Redesigning a minibinder against a TfoX domain protein

The target is a bacterial TfoX N-terminal domain-containing protein, possibly just one domain of it. Its site spans helices, strands and loops, mixing nonpolar and charged side chains.

Target sequence: MTSDERYAELVKAYLIQPGVSQEGRGFGASSLRVGGRIFAMLSSSGQFVVKLPGRRVKELIASGDGDRFDPRGGRPLKEWLALRDSSSQDWDALTREALEFVRSNSS

Starting 66-residue minibinder: DIIEEAEKIIKTASPEERKIMEDLLRRLKRAMESGDGDSAEMRALEKELFDAYIAYILLKEEEEED

Backbone model:
């Protein structure tokens, strides 16, 4: 199963959640949003990217599961994790963490 | 369409971000006009424009959270 196919199945599961949408300003197609804020997406290289608290990002970097997302290079985002292809982390679990994190920040 | 979305951002971006996106957009449009519509250069420019757009949006969201 490709990264695109894994992500597409994840999207199906999350679009049924209250307030979750896939409409994005700009690109529209791939990012998952709650309350208008992105919490999960695929990067242009097909890497899984999620918004997590800074401490979780640091933990996942330390365990070798990912890096801070840095889409242009030189300005890594402090609350965005880009998951390594070699990671055994469960995409569903990470997405749930991301949804809860962004949802709690919106209220 | 990535071109349409990039043009919307140019209206609201900082001068530095606008310059980056306008350069990428100009180069992409030139590649399209050359009739080489499925070139590796065109795909690379589309990826760069996507990355510039995403970087802009996510940085704005982090700033608003502070």
């Amino acid at each position: 199963m490709t990264s695109d196919e894994r992500y597409a199945e994840l999207v199906k599961a999350y679009l049924i959640q209250p307030g979750v949408s896939q409409e994005g300003r700009g690109f529209g197609a791939s990012s998952l949003r709650v309350g208008g804020r992105i919490f999960a997406m695929l990067s242009s290289s097909g890497q899984f990217v999620v918004k997590l608290p800074g401490r979780r990002v640091k933990e996942l970097i330390a365990s070798g599961d990912g890096d801070r997302f840095d889409p242009r290079g030189g300005r890594p985002l402090k609350e965005w994790l880009a998951l390594r292809d070699s990671s055994s982390q469960d995409w569903d679990a990470l997405t749930r963490e991301a949804l809860e994190f962004v949802r709690s920040n919106s209220s | 369409d990535i071109i349409e979305e990039a043009e919307k951002i140019i209206k609201t971006a900082s001068p530095e971000e606008r310059k980056i996106m306008e350069d990428l957009l100009r180069r992409l449009k030139r590649a399209m006009e050359s009739g080489d519509g499925d070139s590796a250069e065109m795909r690379a420019l589309e990826k760069e424009l996507f990355d510039a757009y995403i970087a802009y949006i996510l940085l704005k969201e982090e700033e608003e959270e502070d």

The binder's third helix runs from target Phe27 and Ser44, across Ile38, Met41, Phe69, Leu77 and Trp80, to Arg37 and Lys51. Every structure and binding outcome here is computed, with nothing measured. Each variant changes binder residues in the parent, the best design so far, and is compared with it.

Problem: What happens on changing serine 14 to aspartate, glutamate 17 to aspartate, glutamate 61 to glutamine and glutamate 62 to aspartate?

Solution: This variant is predicted to strengthen binding and becomes the parent. Binder Asp17 forms salt bridges with target Arg72 and Arg75, and Gln61 hydrogen-bonds to the backbone of target Ile38. Shortening residue 62 trades packing and backbone bonds for a salt bridge to target Lys51 and a hydrogen bond to Trp80. Any of these may contribute.

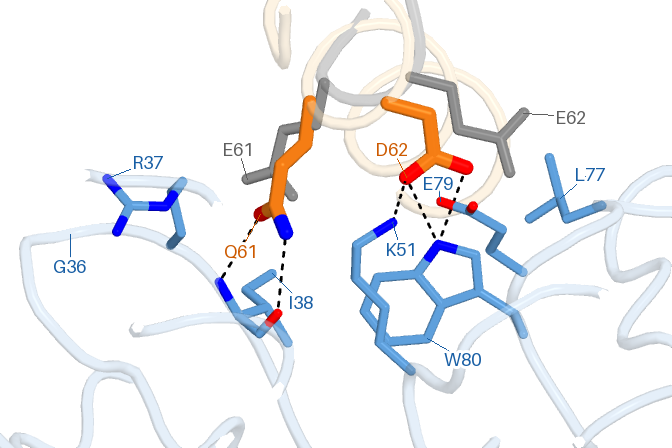
Glutamate 62 to aspartate and glutamate 61 to glutamine, old side chains gray and new orange, with target Ile38, Lys51 and Trp80 in blue. The close-ups each come from a single predicted structure, whose polar contacts are dashed; the text goes by what most predictions agree on, which may be fewer bonds.

Problem: What about glutamate 46 to methionine, lysine 47 to methionine, isoleucine 57 to tyrosine and leucine 59 to phenylalanine?

Solution: The set is predicted to weaken binding, so the parent stays. Binder Tyr57 gains a hydrogen bond to target Arg33, but position 59 loses target Leu77, and binder Glu16 loses its salt bridge to target Arg72. The losses may outweigh the gain.

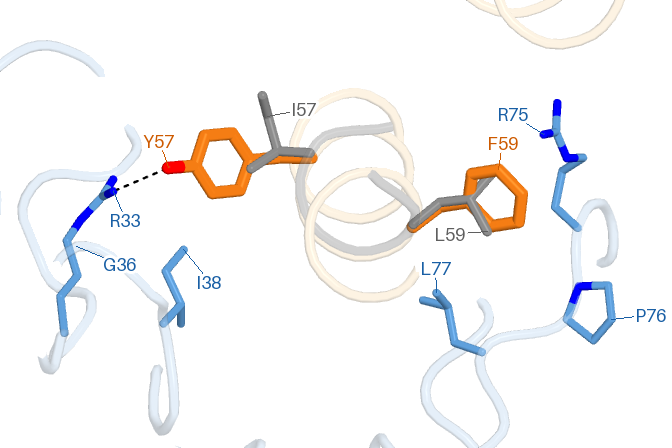
Leucine 59 to phenylalanine and isoleucine 57 to tyrosine, with target Arg33, Arg75 and Leu77.

Problem: How do threonine 12 to histidine and alanine 55 to tyrosine fare?

Solution: Predicted binding is about the same, and neither is kept. Binder Tyr55 reaches beyond target Pro71 to Arg72, Arg75 and Leu77, but binder Leu59 leaves target Arg75, perhaps cancelling the benefit.

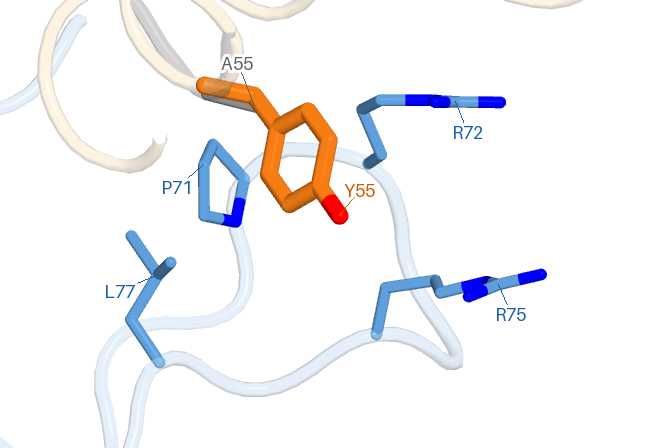
Alanine 55 to tyrosine, with target Pro71, Arg72, Arg75 and Leu77.

Problem: What follows from isoleucine 2 to serine and leucine 58 to histidine?

Solution: The pair is predicted to weaken binding greatly and is dropped. No reliable bound arrangement emerges. In the parent, Ile2 has no stable target contact, whereas Leu58 nestles against target Ile38, Phe69, Leu77 and Trp80. Polar histidine probably suits that hydrophobic patch poorly.

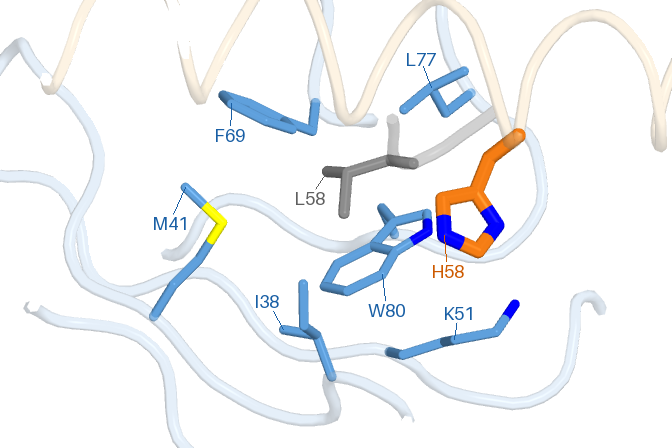
Leucine 58 to histidine, with target Ile38, Phe69, Leu77 and Trp80.

Problem: What comes of methionine 42 to glycine, alanine 52 to valine, alanine 55 to tyrosine and glutamate 64 to glutamine?

Solution: Together they are predicted to strengthen binding, and all carry forward. Binder Val52 rests against target Arg72, and Tyr55 against target Arg72, Arg75 and Leu77. Arginine's long side chain offers packing surface as well as charge. Since Tyr55 brought no net gain earlier, the accompanying changes probably matter.

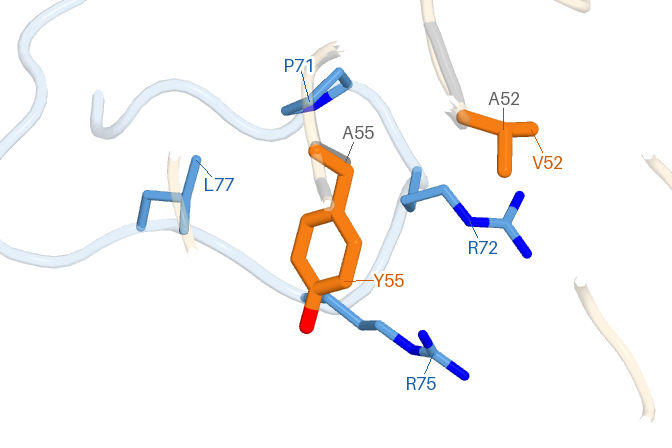
Alanine 55 to tyrosine and alanine 52 to valine, with target Arg72, Arg75 and Leu77.

Problem: What do leucine 58 to valine and aspartate 62 to arginine do?

Solution: They are predicted to weaken binding and are discarded. The smaller valine loses target Ile38 and Phe69. Arginine gives up the bonds to target Lys51 and Trp80, and the lysine may repel it.

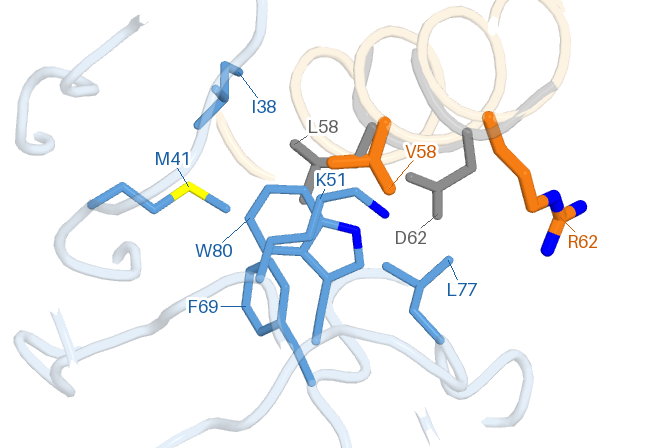
Leucine 58 to valine and aspartate 62 to arginine, with target Ile38, Lys51, Phe69 and Trp80.

Problem: What about methionine 21 to leucine, alanine 31 to tyrosine, glutamate 33 to alanine and aspartate 38 to glycine?

Solution: Predicted binding weakens sharply, and the parent stands. None of these positions steadily touches the target, before or after. Binder Ile54 loses target Pro71 while other contacts appear, so the interface offers no clear explanation.

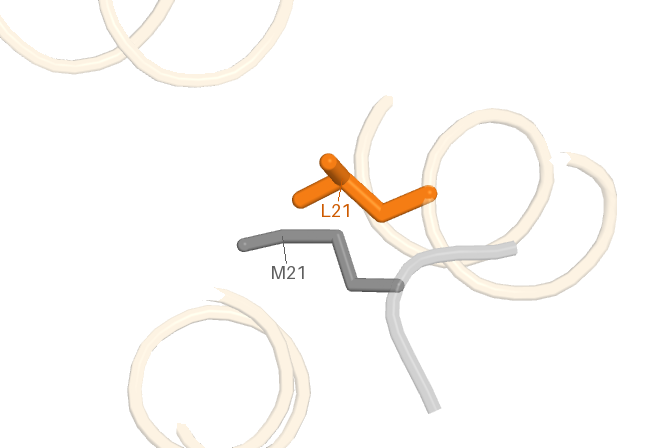
Methionine 21 to leucine, with no target residue close enough to draw.

Problem: How does a variant with aspartate 14 to glutamate, valine 52 to isoleucine, leucine 58 to tyrosine and aspartate 62 to serine compare?

Solution: It is predicted to weaken binding greatly and is set aside. Positions 14 and 62 lose their salt bridges to target Arg75 and Lys51, respectively. Binder Tyr58 still covers the hydrophobic patch, but its bulk may disturb neighbours, as binder Ile54 loses target Phe69.

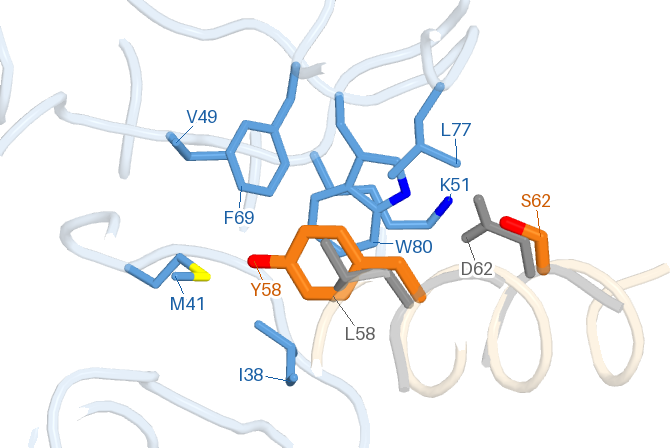
Leucine 58 to tyrosine and aspartate 62 to serine, with target Lys51, Phe69 and Trp80.

Problem: What happens with leucine 58 to isoleucine and aspartate 62 to methionine?

Solution: Predicted binding hardly moves, so the parent remains. Isoleucine, nonpolar and the same size as leucine, keeps target Phe69, Leu77 and Trp80. Methionine loses the bonds to target Lys51 and Trp80, which suggests they are dispensable here.

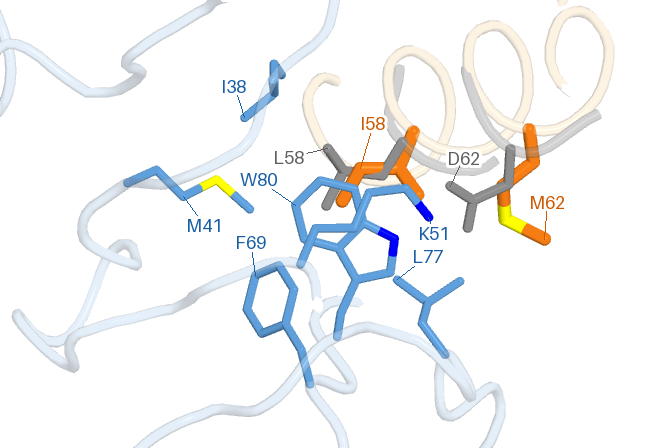
Leucine 58 to isoleucine and aspartate 62 to methionine, with target Lys51, Phe69, Leu77 and Trp80.

Problem: What results from glutamate 5 to leucine, isoleucine 20 to leucine, aspartate 23 to serine and serine 34 to alanine?

Solution: The combination is predicted to strengthen binding and becomes the parent. Position 20 only grazes target Arg72, before and after, and the others make no lasting target contact. The contacts leave this gain unexplained.

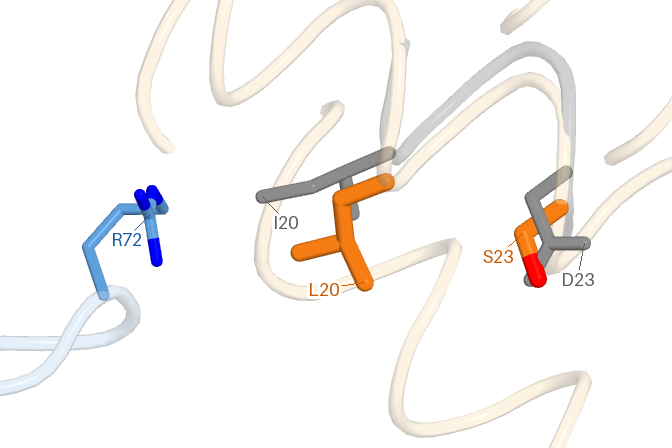
Isoleucine 20 to leucine and aspartate 23 to serine, with target Arg72.

Problem: How do tyrosine 56 to glutamate, leucine 58 to methionine, glutamine 64 to tyrosine and glutamate 65 to glutamine fare?

Solution: These changes are predicted to weaken binding, and none is kept. Neutral Gln65 cannot maintain the binder's salt bridges to target Arg37 and Lys51, while Met58 exchanges target Ile38 for Met41. Binder Phe50 also loses target Phe27, leaving several plausible causes.

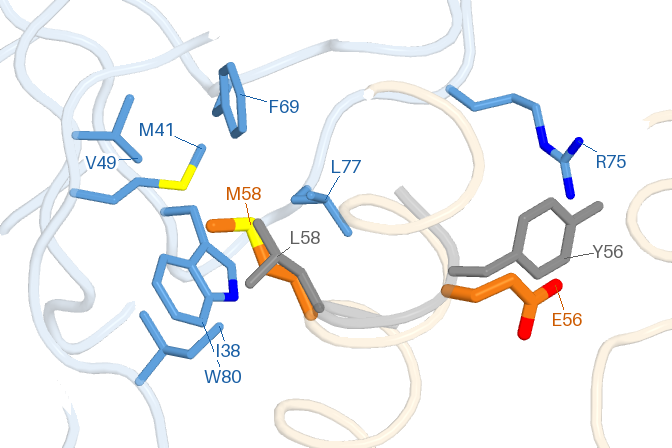
Leucine 58 to methionine and tyrosine 56 to glutamate, with target Ile38, Met41 and Arg75.

Problem: What about tyrosine 55 to aspartate with leucine 58 to tyrosine?

Solution: Much weaker binding is predicted, and the parent stays. The binder cannot be placed with confidence. Aspartate lacks the ring that lay along target Pro71, Arg72, Arg75 and Leu77, and tyrosine may crowd the patch that leucine fitted.

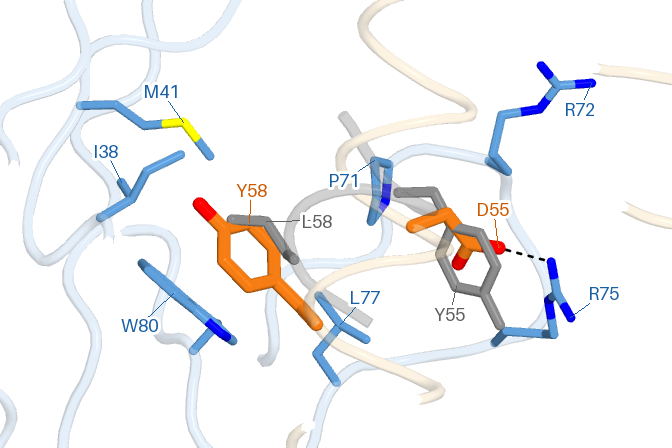
Leucine 58 to tyrosine and tyrosine 55 to aspartate, with target Arg72, Arg75, Leu77 and Trp80.

Problem: What follows from leucine 20 to serine, glutamate 46 to arginine, aspartate 51 to glutamate and glutamine 61 to arginine?

Solution: This variant is predicted to weaken binding severely and is dropped. It yields no dependable model of the complex. The parent's Asp51 and Gln61 hydrogen-bond to target Ser44 and the Ile38 backbone, respectively. Disturbing those bonds could hurt, as could adding arginines opposite an arginine-rich site.

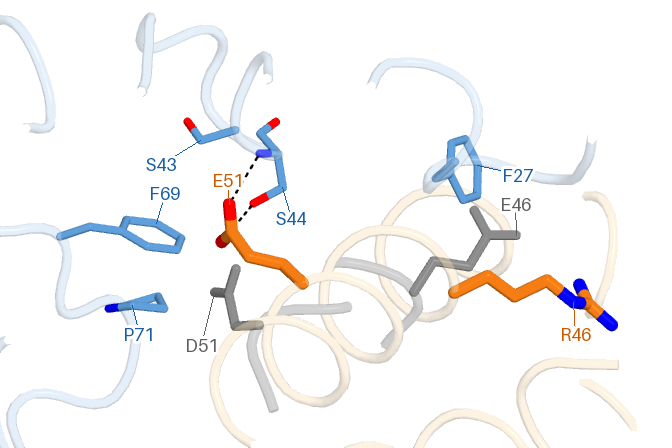
Aspartate 51 to glutamate and glutamate 46 to arginine, with target Phe27, Ser44 and Pro71.

Problem: What do aspartate 38 to glycine and aspartate 66 to glutamine do?

Solution: The pair is predicted to strengthen binding and carries forward. Neither position holds a target contact, before or after. Flexible glycine may suit the binder's loop, but the contacts give no reason.

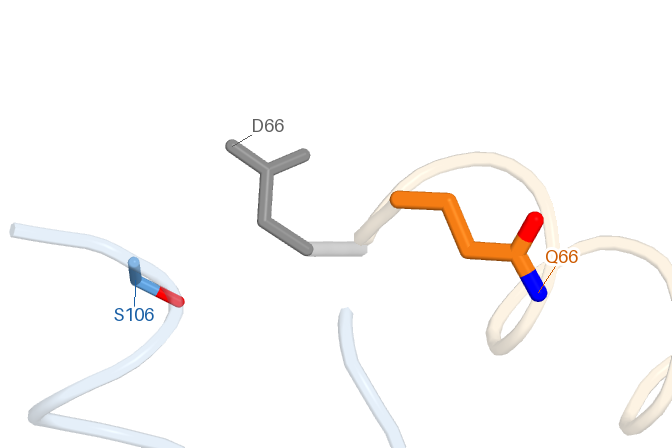
Aspartate 66 to glutamine, with target Ser106.

Problem: What comes of alanine 31 to tyrosine and glutamate 46 to serine?

Solution: Predicted binding is essentially unchanged, and the parent is retained. Position 31 stays off the interface, and serine touches target Phe27 as glutamate did, so that contact seems not to need a charge.

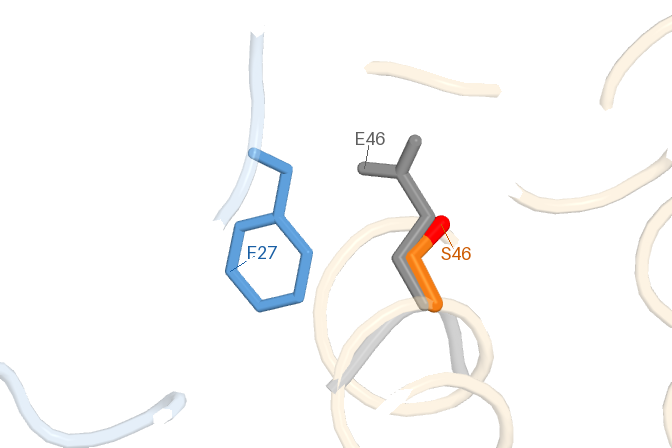
Glutamate 46 to serine, with target Phe27.

Problem: How do aspartate 17 to glutamate, phenylalanine 50 to tryptophan, leucine 58 to glutamine and aspartate 62 to alanine fare?

Solution: They are predicted to weaken binding greatly and are discarded. The bound position becomes uncertain. Polar glutamine probably mismatches the hydrophobic patch, and tryptophan may be too large for phenylalanine's place against target Phe27, Met41 and Ser44. The parent's salt bridges at 17 and 62 are also at stake.

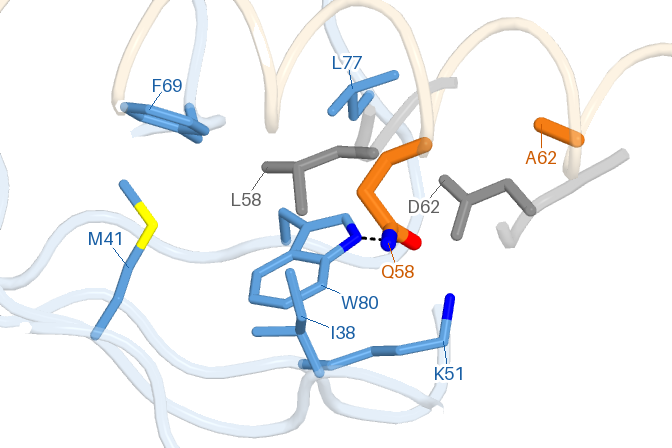
Leucine 58 to glutamine and aspartate 62 to alanine, with target Ile38, Lys51, Phe69 and Trp80.

The best design is the variant that added Gly38 and Gln66, predicted to bind far more strongly than the start, with a confidently modelled interface.

Final sequence: DIIELAEKIIKTADPEDRKLMESLLRRLKRAMEAGDGGSAEGRALEKELFDVYIYYILLKQDEQEQ

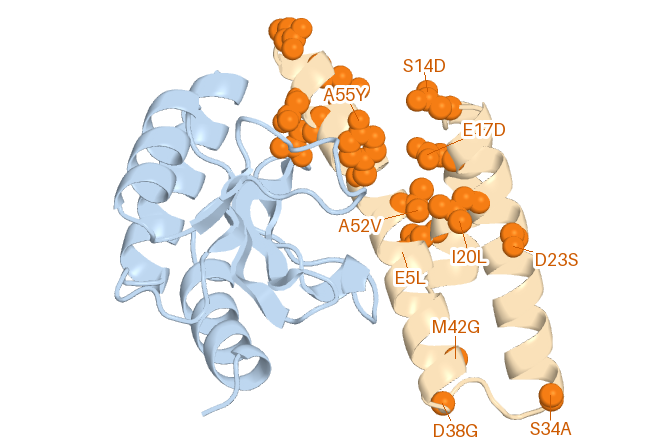
The final complex, target pale blue and binder pale orange, with side chains that differ from the start as orange spheres.

The predictions favor a helix with a nonpolar stripe of Phe50, Ile54 and Leu58. Position 58 appears to want leucine or isoleucine against target Phe69, Leu77 and Trp80, although it was never changed alone. Alongside, binder Val52 and Tyr55 supply nonpolar and aromatic packing against the target's Arg72 loop.

Around this core, the favored design places acids opposite positive charges: binder Asp14 and Asp17 by the target's Arg72 and Arg75 loop, Glu65 by target Arg37 and Lys51, and the apparently replaceable Asp62 by target Lys51. Binder Asp51 and Gln61 add hydrogen bonds. The predictions argue against small, polar or aromatic residues at 58, new arginines along the binding helix, and removing several salt bridges together. Changes away from the interface can move predicted binding either way, so they should not be assumed harmless.